# Nanobody variants against Mini-ribonuclease 3

The target is Mini-ribonuclease 3 from *Acholeplasma laidlawii*.

Target sequence: MNGLALAYLGDAYYELEIRKYLITQGIRNVGKLHTEKVRLASNEAQASIMNYFLSLEILSEEEIDAYKKGRNKSHNSRKQMDMVTYQQATGFESLIGYLSIIDEQRAKDLINLGITFIKQGGYNG

Starting nanobody, numbered sequentially: QLQLVESGGGLVQAGGSMRLSCAASRNIEDIQTGWHRQAPGKQRELVAKIVEGVIRYADSVKGRFTISRDNTKNTVYLQMNSLKVEDTAVYYCAALNPFLGEEYWGQGTQVTVSS

This is the structural model for those sequences.
């Protein structure tokens, strides 16, 4: 499966997991849910999380390959976005999309690691 | 300072099992911890590492070894099953603070697998 298709799936999977997380934190106001979702799921947030995973060297070779498929398939059609950020976010979504199919628990564990990273001040919007 | 003390090494027959423990001197919840090993004449290599429940294994041990962590006891474990002679090495517990770049290592524990 190509990296853009995996990113297409990962975009939806990640968004669902983030929304579930925010509900479990007790947030009920839809406006606040949206604001917190953007904080955790923006391209910039995803790129920061992806860079954190890479710095930890916690990903297997197969997981790195899945990330690269999304990163390498992204291109400069986005004129208002940092290309590096877009590539990293697309790679992140490709990684998550891949794992959501082959090892869903691993996908959830990585998402939780990313949420913890952001909440501890690793990225502040 | 963070201090790491390994225990549980020794001699085991091929096909056997062994569990290593690494006691940390303080809380390690937000620190990447893991196990490395160095066989005679070889470079030290990753065996397994864990951060916030996310784990990476070396390919050579995947499916046979299990890393786990008990944050209430500040202890990291390595359960080694289906041991092979090539698993013979000194096993080191390691901790890395990825934000500060600080590395901490235990003194190592010998694991010897006999055929």
């Amino acid at each position: 499966m190509n990296g853009l298709a995996l990113a297409y799936l990962g975009d939806a999977y990640y968004e669902l997991e983030i929304r579930k997380y925010l509900i479990t934190q007790g947030i009920r106001n839809v406006g606040k849910l949206h604001t917190e979702k953007v904080r955790l799921a923006s391209n910039e947030a995803q790129a920061s999380i992806m860079n954190y995973f890479l710095s930890l060297e916690i990903l297997s070779e197969e997981e790195i390959d899945a990330y690269k498929k999304g990163r390498n398939k992204s291109h400069n059609s986005r004129k208002q976005m940092d290309m590096v950020t877009y590539q990293q976010a697309t790679g992140f979504e490709s990684l998550i999309g891949y794992l959501s199919i082959i090892d869903e628990q691993r996908a959830k564990d990585l998402i939780n690691l990313g949420i913890t990273f952001i909440k501890q001040g690793g990225y502040n919007g | 300072q963070l201090q790491l003390v390994e225990s549980g090494g020794g001699l085991v027959q091929a096909g056997g099992s062994m569990r290593l423990s690494c006691a940390a001197s303080r809380n390690i919840e937000d620190i990447q911890t893991g196990w490395h090993r160095q066989a005679p004449g070889k470079q030290r290599e990753l065996v397994a590492k864990i951060v916030e429940g996310v784990i990476r294994y070396a390919d050579s041990v995947k499916g046979r070894f299990t890393i786990s962590r008990d944050n209430t006891k500040n202890t990291v474990y390595l359960q080694m099953n289906s041991l092979k002679v090539e698993d013979t090495a000194v096993y080191y517990c390691a901790a890395l603070n990825p934000f500060l770049g600080e590395e901490y290592w235990g003194q190592g524990t010998q694991v010897t697998v006999s055929s």

All structures and effects on binding described here are computed predictions, not measurements.

## CDR2 and its neighbouring loops

The first variant makes the swap I55W in CDR2, where binder I55 hydrogen-bonds through its backbone to target R106. Against the target, this form is predicted to perform on a par with the starting design, which remains the reference (the best design so far, on which each variant is built). W55 keeps the bond, probably because it needs no particular side chain, and binder D30 gains contact with target Q120.

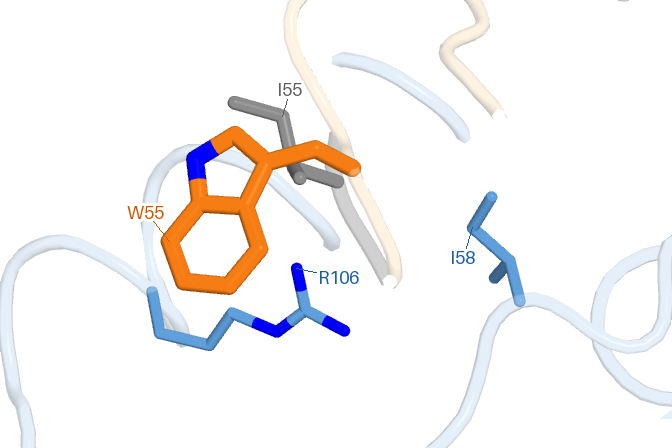
I55W with target I58 and R106, showing the old side chain in gray, the new in orange and target residues in blue. Each close-up shows one of several predicted models, with close polar atoms joined by dashes; the text goes by what most predictions agree on, which may be fewer bonds.

E52Q/V54D alters binder E52, which touches target L113, and binder V54, which lies against target I58, D109, L110 and L113. With both swaps in place, predicted binding falls sharply. No reliable pose emerges. Aspartate may be costly among hydrophobic residues and beside target D109, although the two swaps are not tested separately.

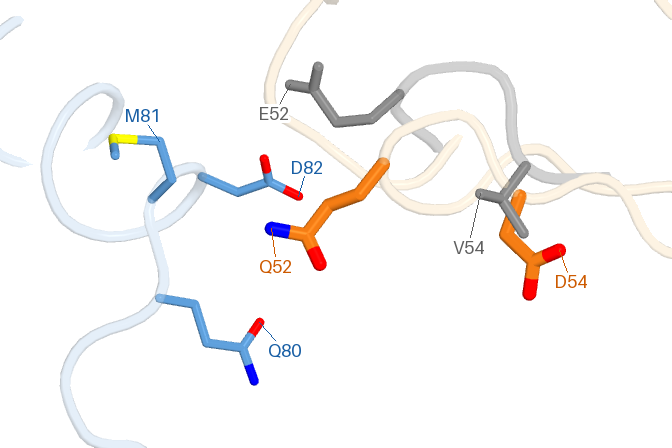
E52Q/V54D with target Q80, M81 and D82, the old binder overlaid on the new pose.

I55H returns to the binder residue whose backbone bonds to target R106. With this swap, the binder likely ranks alongside the reference. The bond again persists, consistent with a main-chain role. Binder D30 and F99 pick up target Q120 and G122, respectively, while binder P98 leaves target L56.

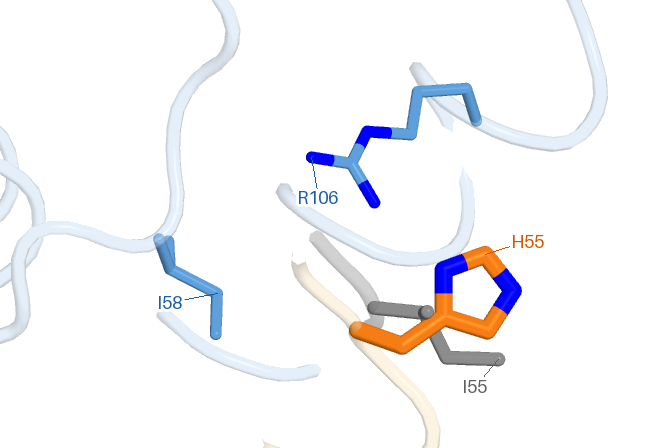
I55H with target I58 and R106.

V51I/R56Y changes binder V51, which contacts target I58 and L113, and binder R56, which touches target I58 and L59 and hydrogen-bonds to the target backbone at E57 and L59. This form is predicted to perform about as well as the reference. I51 meets target L56 and L113, Y56 retains only target I58, and binder K49 loses packing against target E57 and I58. Gains, including binder D30 reaching target Q120, may offset the losses.

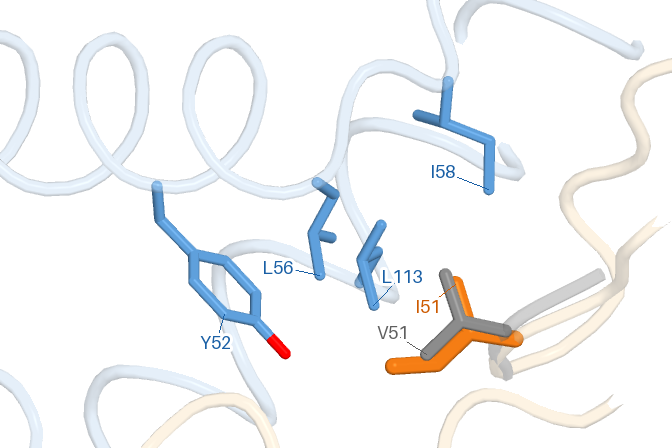
V51I with target Y52, L56, I58 and L113.

Q32D/F99V spans CDR1 and CDR3. Binder Q32 touches target L56 and hydrogen-bonds to its backbone, while binder F99 rests against target Y52 and F117. With this pair in place, computed binding drops steeply, and the binder cannot be placed with confidence. Losing an amide donor, losing an aromatic ring or adding a charge could each be responsible.

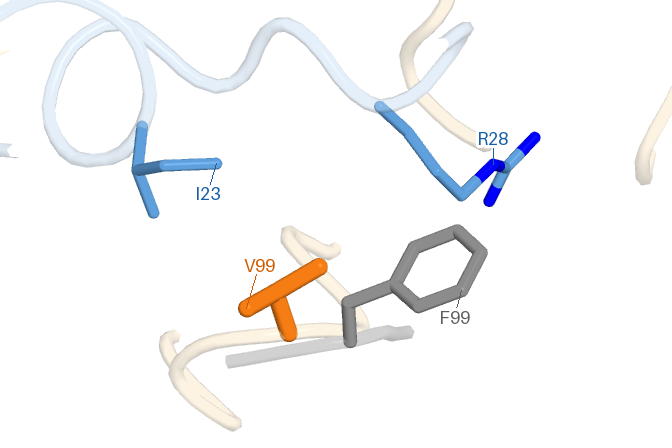
F99V with target I23 and R28, the old binder overlaid on the new pose.

## The surface around target I58 and L113

V51D replaces the binder valine that contacts target I58 and L113. With V51D, the binder likely ranks far below the reference. Its pose is uncertain, plausibly because these hydrocarbon side chains cannot compensate a carboxylate for the water it sheds.

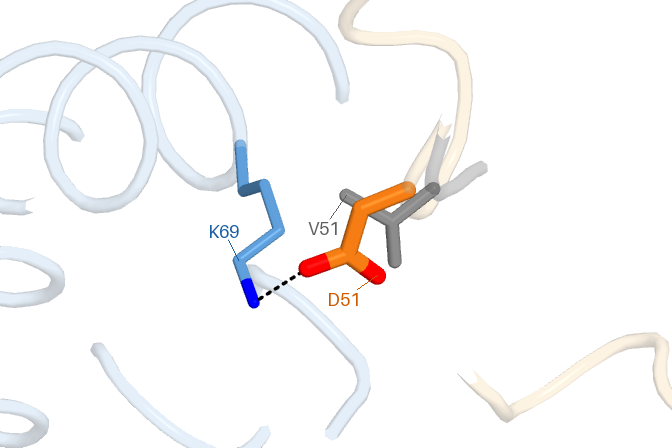
V51D with target K69, the old binder overlaid on the new pose.

V51I/G53R changes the same valine together with binder G53, which has no consistent target contact. Against the target, this form is predicted to perform far better and becomes the reference. I51 spans target L56, I58 and L113, R53 lies against target D109, and binder E52 gains a hydrogen bond to target T116. Fuller hydrophobic packing and a positive charge beside an acid may both contribute.

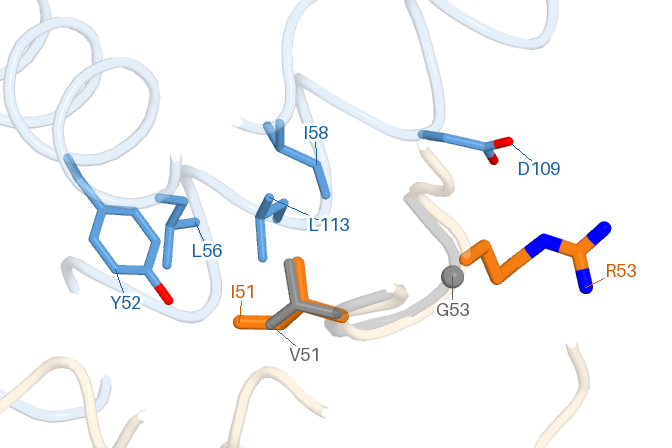
V51I/G53R with target Y52, L56, I58, D109 and L113.

## The CDR3 loop

L100T replaces a binder leucine that makes no lasting contact with the target. With L100T in place, predicted binding rises, and the swap joins the reference. T100 makes no lasting contact either, so the contacts do not explain the gain.

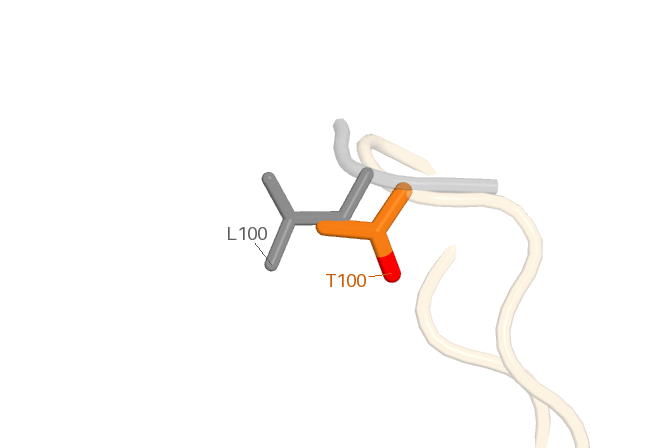
L100T, with no target residue near enough to draw.

## Polar side chains of CDR2 and CDR1

R56K alters a binder arginine that now touches target I58 and bonds to the backbone of target E57. With R56K, the binder likely ranks alongside the reference, which keeps arginine. K56 preserves both contacts and adds a bond to the backbone of target L59, while binder Q32 loses target L56. Lysine appears to be a comparable hydrogen-bond donor here.

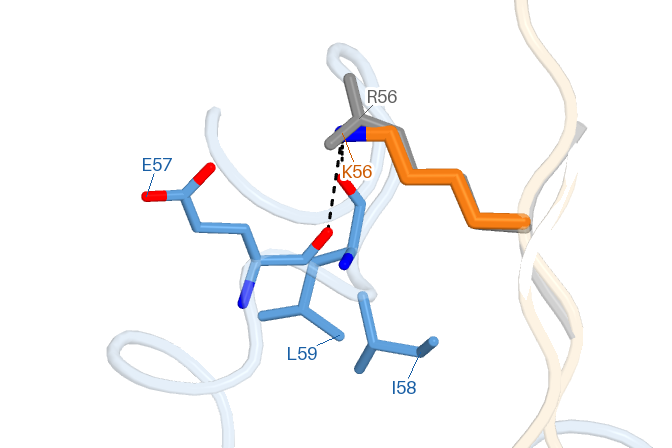
R56K with target E57, I58 and L59.

E52S shortens a binder residue that contacts target L113 and T116, hydrogen-bonding to the latter. This form is expected to perform on a par with the reference and is not retained. S52 only grazes target N112 and L113, suggesting that the glutamate's contacts bring little net benefit.

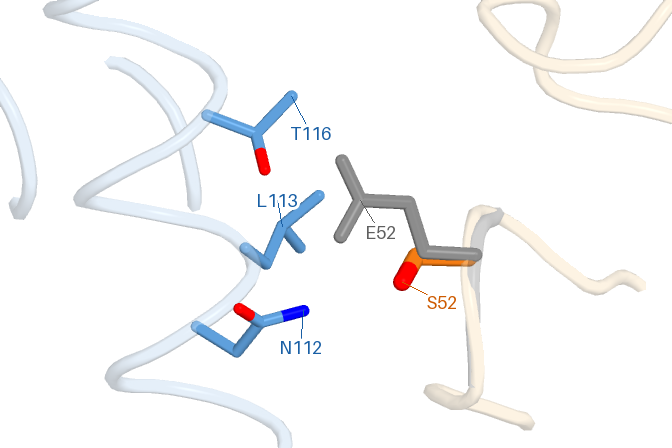
E52S with target N112, L113 and T116.

R53H replaces the binder arginine that, in the current reference, forms a salt bridge with target D109. With R53H in place, modelled binding stays level, and the reference is unchanged. H53 still touches target D109 without the bridge, and binder D59 approaches the like-charged target E61. Contact at this site may therefore matter more than ion pairing.

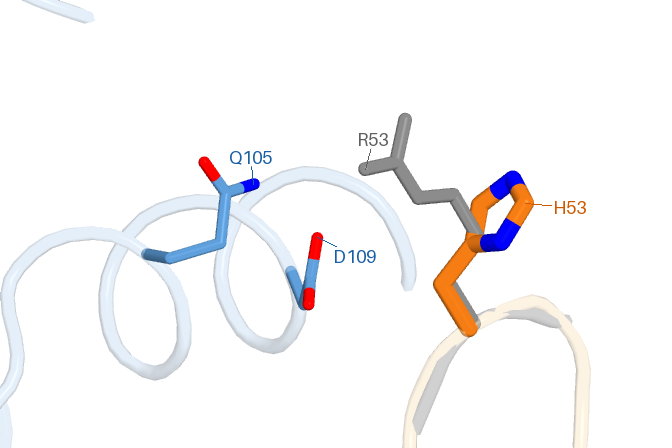
R53H with target Q105 and D109.

Q32L/R53G changes binder Q32, bonded to the backbone of target L56, and binder R53, paired with target D109. With these swaps, the binder likely ranks below the reference. L32 only brushes target L56 and I58, and G53 scarcely reaches target D109. Binder K49 and I51 also lose packing against target E57 and I58, respectively. Either swap could underlie this looser fit.

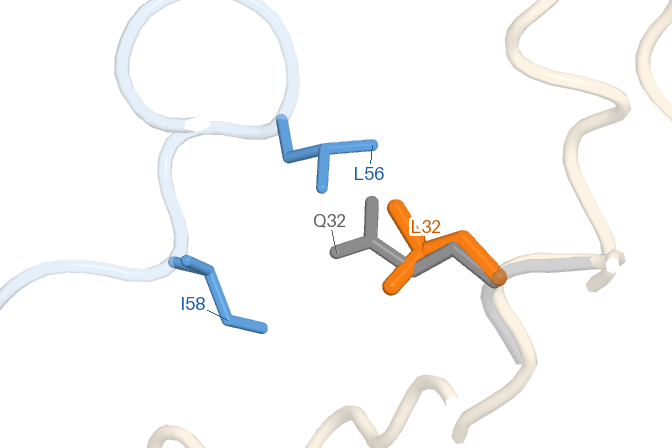
Q32L with target L56 and I58.

R53G/R56L replaces both binder arginines, the first facing target D109 and the second target E57 and I58. Against the target, this form is predicted to perform worse than the reference. G53 makes marginal contact with target D109, while L56 touches target I58 and S60 but lacks the backbone bond. The recurrence of R53G points toward the missing side chain, without isolating it.

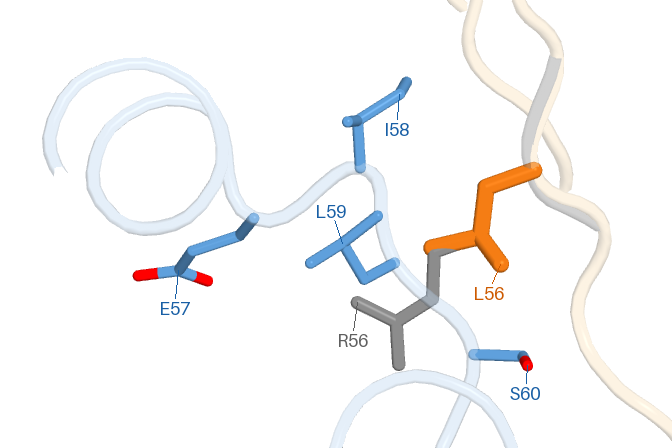
R56L with target E57, I58, L59 and S60.

Q32L/E52L replaces two binder side chains that hydrogen-bond to the target, Q32 at the backbone of target L56 and E52 at target T116. With both leucines in place, predicted binding rises slightly, making this variant the reference. L32 rests against target L56 and L52 against target L113 and T116, while binder I51 loses target I58. Hydrophobic contact may make up for the lost bonds, though neither swap can be credited alone.

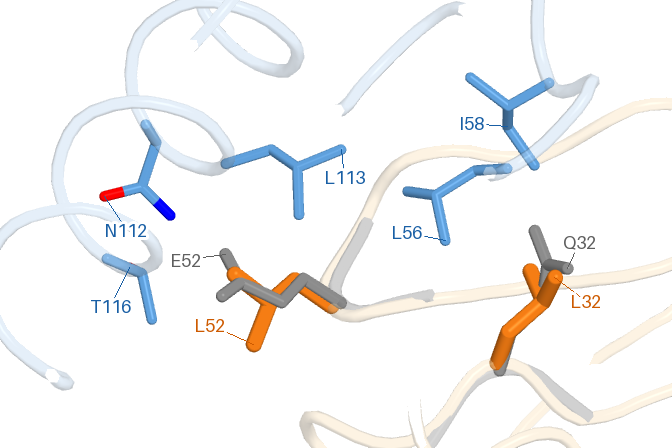
Q32L/E52L with target L56, I58, N112, L113 and T116.

## The whole interface

The best design carries Q32L/V51I/E52L/G53R/L100T. It is predicted to bind far better than the starting nanobody, with a confidently modelled interface.

Final sequence: QLQLVESGGGLVQAGGSMRLSCAASRNIEDILTGWHRQAPGKQRELVAKIILRVIRYADSVKGRFTISRDNTKNTVYLQMNSLKVEDTAVYYCAALNPFTGEEYWGQGTQVTVSS

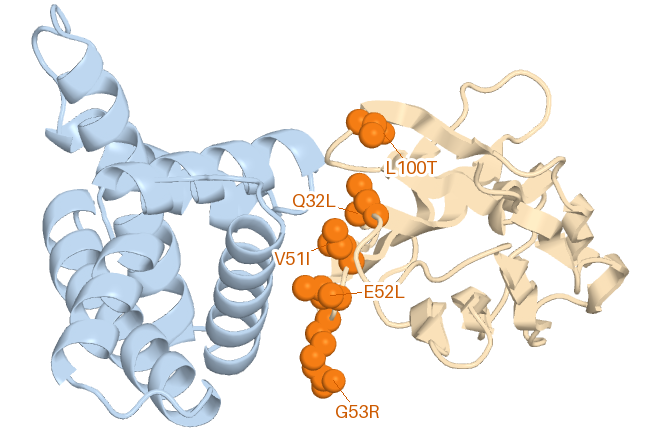
The final complex, with the target pale blue, the binder pale orange and side chains that differ from the start as orange spheres.

The predictions favor a binder whose CDR2 covers target L56, I58, L110 and L113 with aliphatic side chains at positions 51 and 54, and reaches target D109 with arginine or histidine at 53. Basic side chains at binder positions 49 and 56 supply hydrogen bonds to the target backbone around E57, and binder F99 lays an aromatic ring against target F117. Within the binder, leucines at 32 and 52 are slightly favored as a pair, threonine is preferred to leucine at 100, and position 55 tolerates bulky rings.

The clearest thing to avoid is aspartate at binder position 51. Aspartate at 32 or 54, valine at 99, glycine at 53 and leucine at 56 also appear in variants predicted to bind less well, although that evidence comes only from paired swaps.